# Designing a minibinder for a C-type lysozyme inhibitor domain

The target is a C-type lysozyme inhibitor domain-containing protein from Bacteroidota, possibly one domain of it: MKKTLFSTLFFAISTISLAQMVGNDKTKHGCITSAGYTYSFIKKDCIKVFEQEIKLLSVKDETSFQKQTCIIFSKNNKKAEVFLDSIEGTVLTRTGKKGNYTWKNGDITVGKNTGYYIKKGDNIIYSQ

The starting binder is a 76-residue minibinder: SIAEKMKKILEYILKNIPSNYQEAIQEAQKLISLVKEYKREKEEGEDPKKLKLFLDYLQNRLKSLISFYKKIQASQ

Structure prediction before any mutation:
């Protein structure tokens, strides 16, 4: 194998990551991310984040541009779902007492003060 | 149209942004795909309310990307 071709193939494979495959990618759930779809476990369907009622923006920093997510709640409010990648939602389980509910999965927390927020660890990563 | 103007701006960003800003490049490419999808849905008679939400999303994402691009230019 020629060295130039081999190096180009490895670089191309690396650049075909999730972002490079946006144009023609179907997820394992059959959602077409290039058309704005991602999978919601609560909805059991492909959804568009910007069509959802509760939308949040990422907290802005000097090294990245602002991104958007949403929160989808189960009918009984015991589950919340947020979208932290282009593939599928992250489902969180409600905890706490009435009036002080939060939803958690690992180090991801959804809560509400004036508006909804999403934390990773102790850091707010999205807010309304 | 607004969608054609957005596509032209995105193509300009792609042409002029340094290659080390891969997340911004990929976002611009994604937004171009979404502009094409918006135009198709508009031509197919999609619900005007959903089209407005889609266009508002595209405009907000473009605004964020332009703001980021201006920061890159100012830091050169």
């Amino acid at each position: 194998m020629k060295k130039t071709l081999f190096s180009t193939l490895f670089f191309a494979i690396s650049t075909i990551s999730l972002a490079q495959m946006v144009g023609n990618d179907k997820t394992k759930h059959g959602c077409i991310t290039s058309a704005g779809y991602t999978y919601s476990f609560i909805k059991k369907d492909c959804i568009k984040v910007f069509e959802q009622e509760i939308k949040l923006l990422s907290v802005k920093d000097e090294t990245s541009f602002q991104k958007q997510t949403c929160i989808i709640f189960s009918k009984n409010n015991k589950k919340a779902e947020v979208f932290l990648d282009s593939i599928e939602g992250t489902v969180l389980t409600r905890t706490g007492k009435k009036g002080n509910y939060t939803w958690k999965n690992g180090d991801i927390t959804v809560g509400k003060n004036t508006g909804y927020y999403i934390k990773k660890g102790d850091n707010i990563i999205y807010s309304q | 149209s607004i969608a054609e103007k957005m596509k032209k701006i995105l193509e300009y960003i792609l042409k002029n942004i340094p290659s080390n800003y891969q997340e911004a490049i990929q976002e611009a490419q994604k937004l171009i795909s979404l502009v094409k999808e918006y135009k198709r849905e508009k031509e197919e008679g999609e619900d005007p309310k959903k089209l407005k939400l889609f266009l508002d999303y595209l405009q907000n994402r473009l605004k964020s990307l332009i703001s980021f691009y201006k920061k890159i230019q100012a830091s050169q």

The site includes the target's helical residues A35, F50 and E51, loop residue K48, and a loop from E62 to K67 that leads into strand residue Q68. The binder meets it with its second and third helices. Binder E23 and E41 form salt bridges with target K67 and K48, while binder A24, E27 and F68 gather around target F65.

All structures and binding outcomes here are computed predictions, with no experimental measurements behind them. Each candidate is made from the best design so far, called the template, and its substitutions carry forward only if it ranks higher.

## E to D at position 27, F to P at position 54, R to K at position 61

Q: Is binding predicted to survive these three substitutions intact?

A: No, it weakens greatly. In the template, binder E27 lies against target F65, binder F54 against target F50, and binder R61 hydrogen-bonds to the backbone of target Q66. The candidate has no reliable placement on the target. Proline lacks the backbone NH that a helix needs and may distort helix 3, but any of the three could contribute.

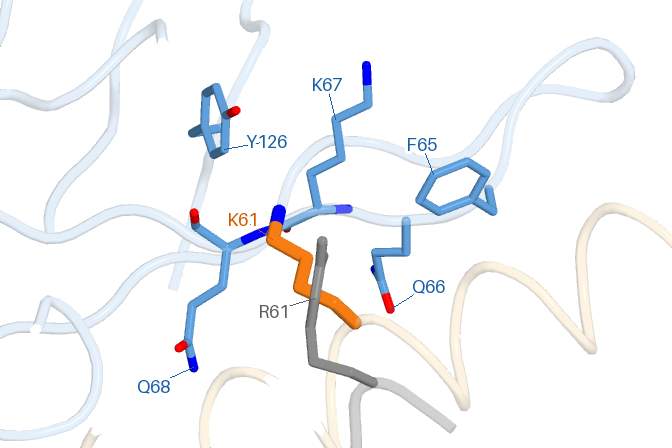
R to K at position 61, overlaid on the earlier pose near target F65, Q66, K67 and Q68, with the old side chain gray, the new one orange and target residues blue. In every panel, a dashed line is a polar contact in that particular model; the text follows the consensus of the predictions, so the two can differ.

## K to E at position 50

Q: Does K to E at position 50 make the modelled binder stickier to the target?

A: No, far less sticky. Binder K50, on helix 3, only grazes target E51, yet reversing its charge leaves no dependable docking position. A likely reason is repulsion between the new glutamate and that acidic neighbour.

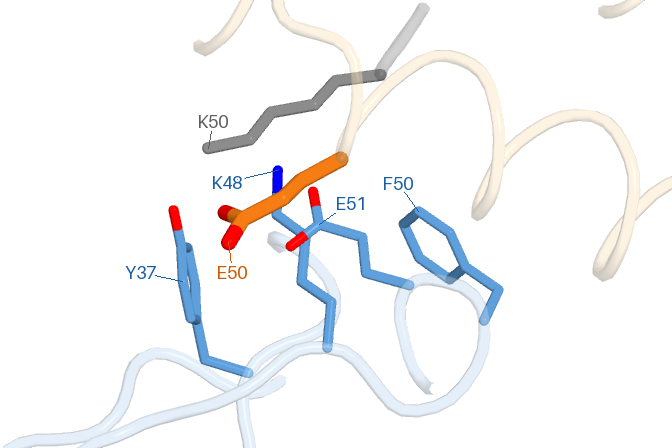
K to E at position 50, overlaid on the earlier pose near target K48, F50 and E51.

## E to D at position 37, R to P at position 61

Q: Is this candidate predicted to be worse at binding than the template?

A: Yes, much worse. Binder E37, on helix 2, rests against target A35, and binder R61 reaches the backbone of target Q66. With both replaced, no clear binding arrangement emerges. Aspartate has less reach, and proline may bend helix 3 while offering no hydrogen-bond donor; their effects cannot be separated.

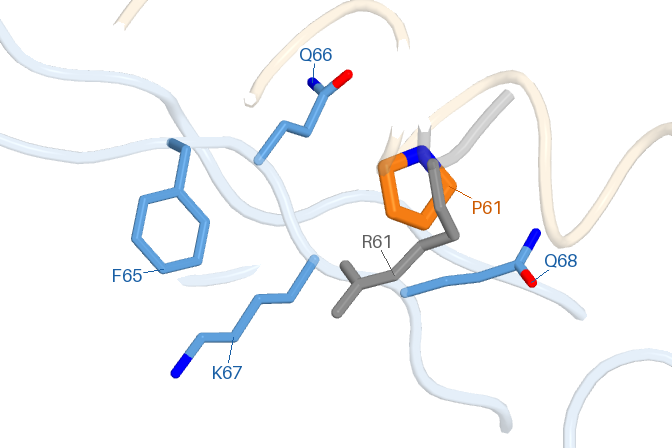
R to P at position 61, near target F65, Q66, K67 and Q68.

## R to Q at position 61

Q: Would R to Q at position 61 change predicted binding relative to the template?

A: Yes, it becomes far weaker. This substitution alone replaces the arginine that bonds to the backbone of target Q66, and the docking becomes uncertain. Glutamine can also donate hydrogen bonds, so arginine's greater length or its charge may be what suits this spot.

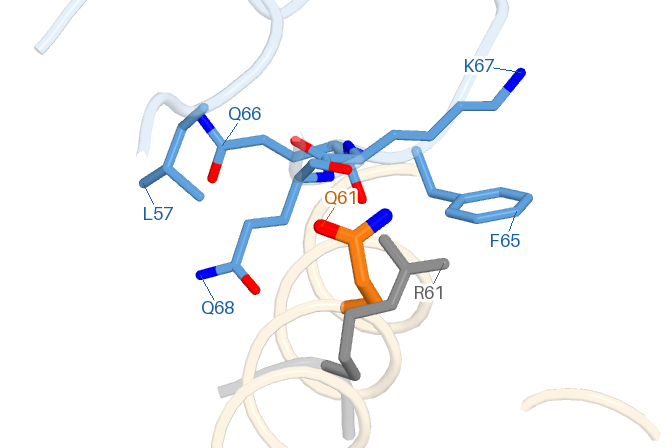
R to Q at position 61, overlaid on the earlier pose near target F65, Q66, K67 and Q68.

## E to P at position 41, R to F at position 61, S to N at position 67

Q: Is predicted binding impaired by these three substitutions?

A: Yes, severely, and no trustworthy complex results. Proline cannot make binder E41's salt bridge with target K48, and phenylalanine cannot make binder R61's hydrogen bond. Binder S67 has no consistent target contact to lose. The first two are the likelier causes, though neither is isolated.

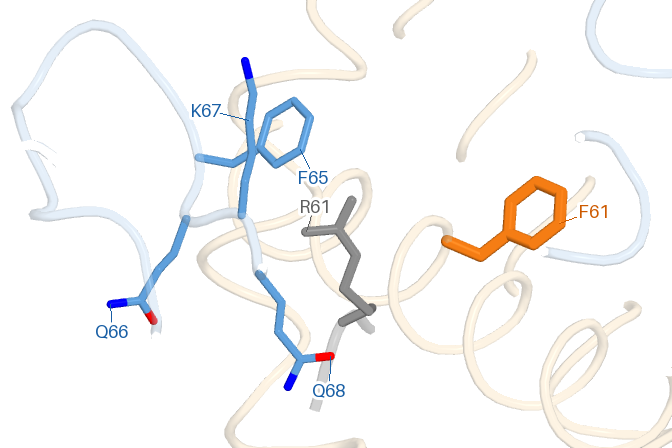
R to F at position 61, overlaid on the earlier pose near target F65, Q66, K67 and Q68.

## A to I at position 24, K to Y at position 50

Q: Does modelled binding survive this pair of substitutions intact?

A: Yes, and it improves, making this candidate the template. Binder I24 meets target F65 as alanine does, but offers more hydrophobic surface. Where lysine only skims target E51, binder Y50 hydrogen-bonds to target K48 and lies against target F50 and E51.

The binder also shifts, and its R61 loses the bond to target Q66, so that bond is not indispensable in every pose. This comparison cannot tell which substitution helps.

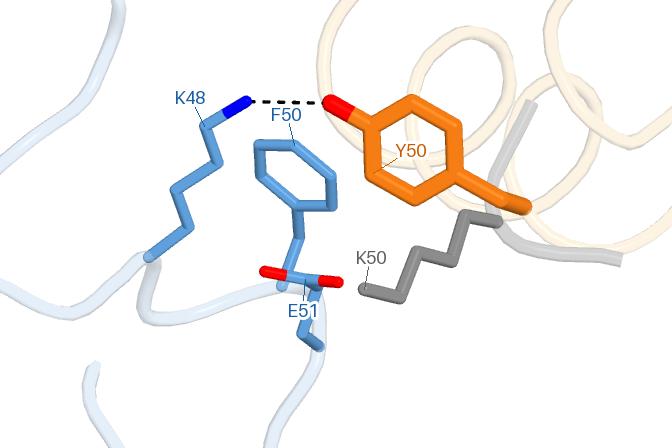
K to Y at position 50, near target K48, F50 and E51.

## Y to R at position 57, F to Y at position 68

Q: Are these two substitutions expected to make the binder stickier?

A: No, much less sticky, with no settled position on the target. On helix 3, binder Y57 covers target F50 and Q68, while binder F68 sits against target T63 and S64. Exchanging a ring for a charged chain at 57 may spoil the fit, as may the added hydroxyl at 68.

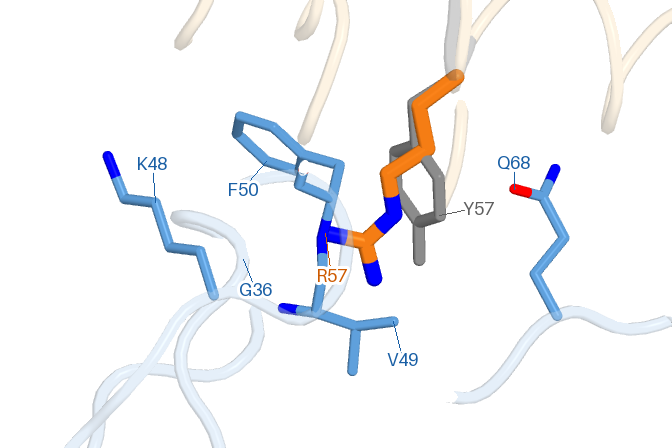
Y to R at position 57, overlaid on the earlier pose near target K48, F50 and Q68.

## E to Q at position 23, I to L at position 24, E to R at position 27

Q: Is this candidate worse than the template in computed binding?

A: Yes, far worse. All three template residues touch target F65 from helix 2, and binder E23 also pairs with target K67. The candidate cannot be placed with confidence. Its more positive charge may be unwelcome near that lysine, and leucine's different branching may fit the ring poorly; neither idea is tested alone.

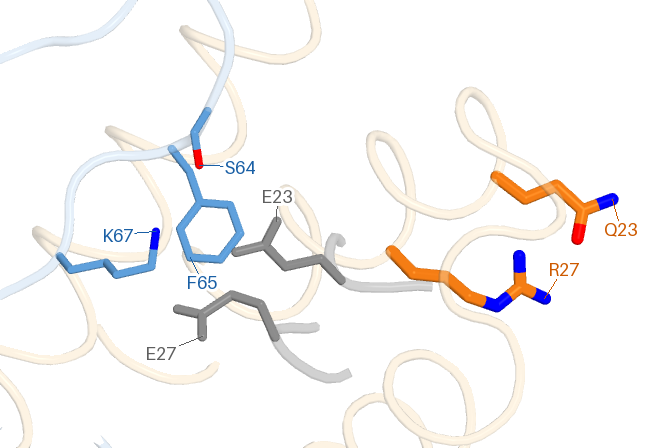
E to Q at position 23 and E to R at position 27, overlaid on the earlier pose near target S64, F65 and K67.

## L to H at position 34

Q: Would L to H at position 34 alter how strongly the binder is predicted to bind?

A: Yes, it binds much more weakly. Binder L34, on helix 2, makes a nonpolar contact with target A35, whereas the histidine candidate finds no convincing pose. A polar, rigid ring is probably a poor partner for alanine's methyl group.

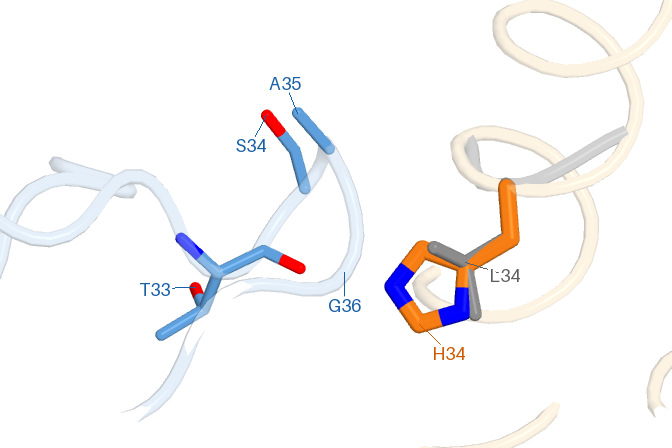
L to H at position 34, overlaid on the earlier pose near target T33, S34, A35 and G36.

## E to P at position 27, K to R at position 30, L to F at position 65

Q: Is modelled binding impaired by these three substitutions?

A: Yes, badly, leaving the binder's placement unresolved. Binder E27 and L65 contact target F65 from different helices, while binder K30 has no lasting contact. Proline may disrupt helix 2 and the larger phenylalanine may crowd the target's ring, but the blame cannot be divided.

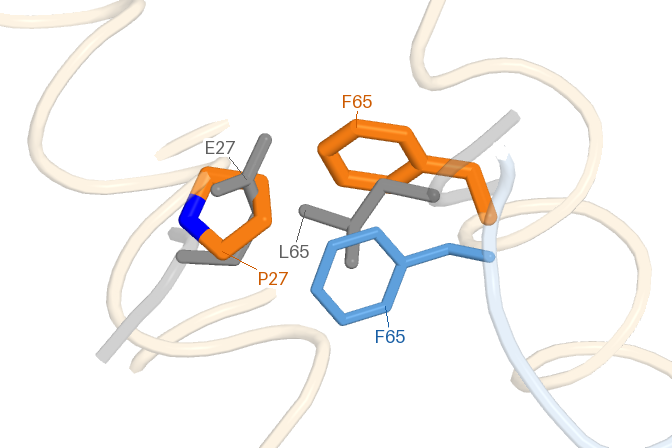
L to F at position 65 and E to P at position 27, overlaid on the earlier pose near target F65.

## Y to K at position 50

Q: Is binding predicted to survive Y to K at position 50 intact?

A: Yes, and it improves, so this becomes the template. Binder Y50's contacts with target K48 and F50 disappear, and the restored lysine lies against target E51. Fewer contacts do not explain a gain, though opposite charges may help.

This design differs from the start only by A to I at position 24 and ranks above it, which isolates isoleucine as beneficial.

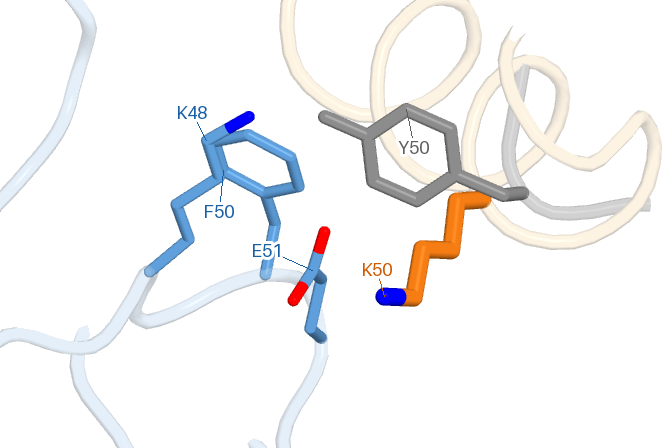
Y to K at position 50, near target K48, F50 and E51.

## F to R at position 54, R to K at position 61, F to K at position 68

Q: Do these three substitutions make the modelled binder stickier?

A: No, far less sticky, with no credible docking. Binder F54 meets target F50, binder F68 spans target T63, S64 and F65, and binder R61 here just brushes target Q68. Replacing two hydrophobic rings with charged chains plausibly undermines helix 3's fit, although no single substitution is shown to be responsible.

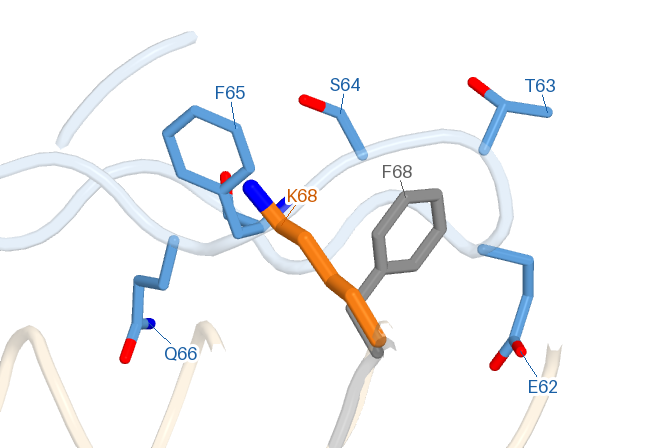
F to K at position 68, overlaid on the earlier pose near target T63, S64 and F65.

## E to D at position 23

Q: Is the candidate with E to D at position 23 predicted to bind worse than the template?

A: No, they are comparable, and the template keeps glutamate. The shorter aspartate loses the salt bridge to target K67 and retains only a glancing contact with target F65. That bridge apparently contributes little, at least while the position stays acidic.

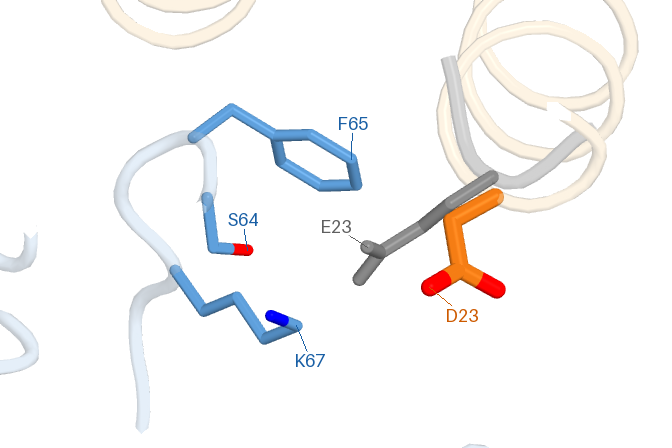
E to D at position 23, near target S64, F65 and K67.

## S to E at position 19, E to Y at position 27, F to V at position 68

Q: Would these three substitutions leave the modelled binder binding any differently?

A: Yes, more strongly, and all three enter the template. Binder position 19, in a loop, has no regular target contact before or after. Binder Y27 meets target F65 with an aromatic ring in place of an acid. The smaller binder V68 gives up target T63 but keeps target S64 and F65, and binder R61 regains its bond to the backbone of target Q66.

A better hydrophobic fit around target F65 is a reasonable inference, but the credit belongs to the set.

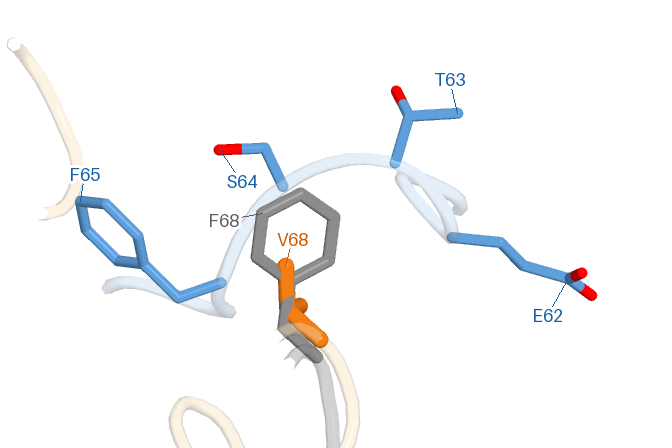
F to V at position 68, near target T63, S64 and F65.

## K to R at position 71

Q: Is predicted binding impaired by K to R at position 71?

A: No, it is preserved at about the same level, so the template is unchanged. Binder K71, on helix 3, scarcely reaches target E62; arginine lies against that residue and hydrogen-bonds to its backbone. The extra contact brings no clear benefit, perhaps because water competes for it.

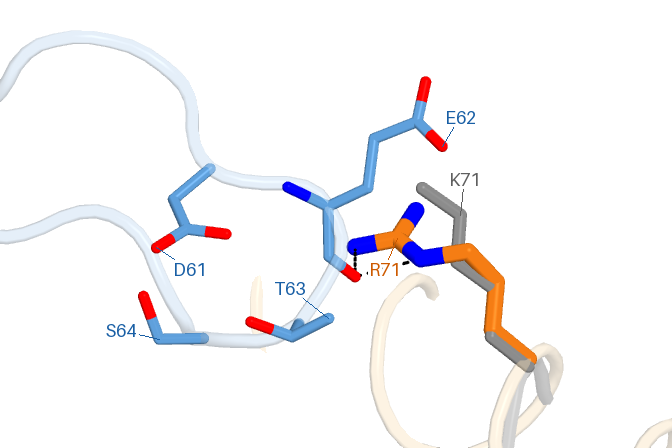
K to R at position 71, near target D61, E62 and T63.

## K to P at position 30

Q: Does computed binding survive K to P at position 30 intact?

A: No, it weakens. Binder K30 lightly touches target T33 and S86, while proline holds no contact. Binder Y27 gains a hydrogen bond to the backbone of target Q66, but binder R61 loses its own, binder E23 loses its salt bridge, and binder V68 leaves target S64. Such scattered changes suggest that proline distorts helix 2.

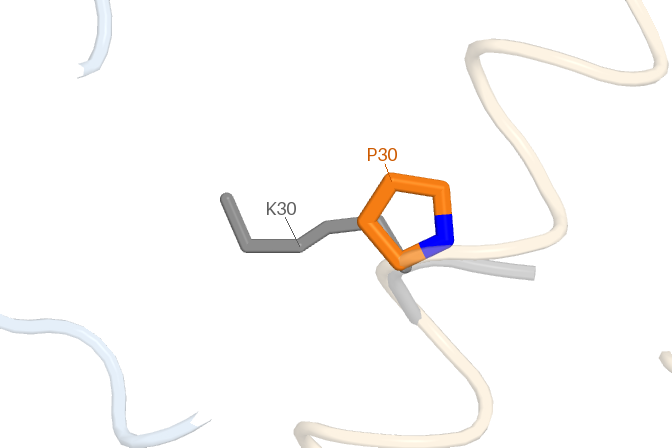
K to P at position 30, with the old binder overlaid on the new pose and no target residue close enough to draw.

## S to F at position 64

Q: Is S to F at position 64 expected to make the binder stickier?

A: No, much less sticky. Binder S64, on helix 3, nestles against target Q66 and hydrogen-bonds to its backbone. Phenylalanine touches target F65 and Q66 but cannot make that bond. Also lost are binder E23's salt bridge, binder R61's hydrogen bond and binder V68's contact with target S64. The bulky ring probably pushes the target's loop and the binder apart.

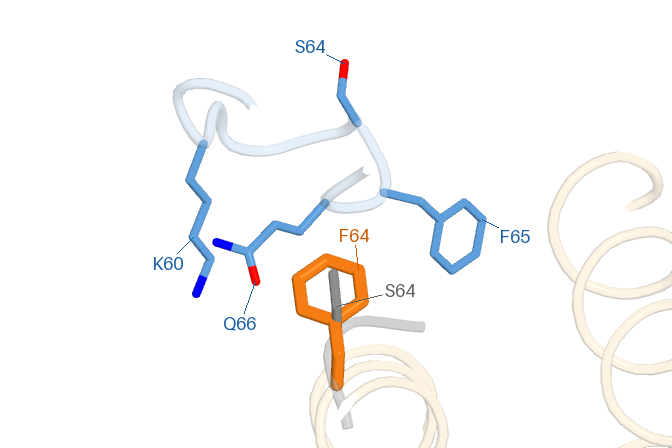
S to F at position 64, near target S64, F65 and Q66.

## The resulting design

The best design overall carries S to E at position 19, A to I at position 24, E to Y at position 27 and F to V at position 68. It ranks far above the start, with a confidently predicted interface.

Its sequence is: SIAEKMKKILEYILKNIPENYQEIIQYAQKLISLVKEYKREKEEGEDPKKLKLFLDYLQNRLKSLISVYKKIQASQ

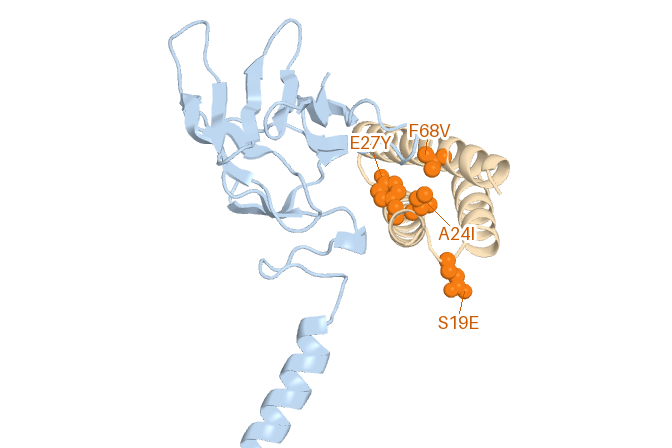
The whole final complex, with the target pale blue, the binder pale orange and side chains that differ from the start as orange spheres.

## What this target wants from a binder

The predictions favor a largely hydrophobic cradle for target F65, formed by binder I24, Y27, L65 and V68, with isoleucine at 24 the best-supported gain. They favor a small hydrogen-bonding residue at binder position 64 and arginine at 61, both facing the backbone of target Q66, and nonpolar leucine at binder position 34 against target A35.

The best model also has aromatic binder F54 and Y57 against target F50, and acidic binder E41 paired with target K48, though these are only changed in combination. Beside target E51, the binder does best with lysine at 50. Binder position 23 tolerates either acid, and 71 either lysine or arginine.

The predictions disfavor proline within the binder's contacting helices, glutamate at 50, histidine at 34, glutamine at 61 and a bulky ring at 64. Extra contacts alone do not ensure better predicted binding, so each side chain should be judged by its effect on the whole interface.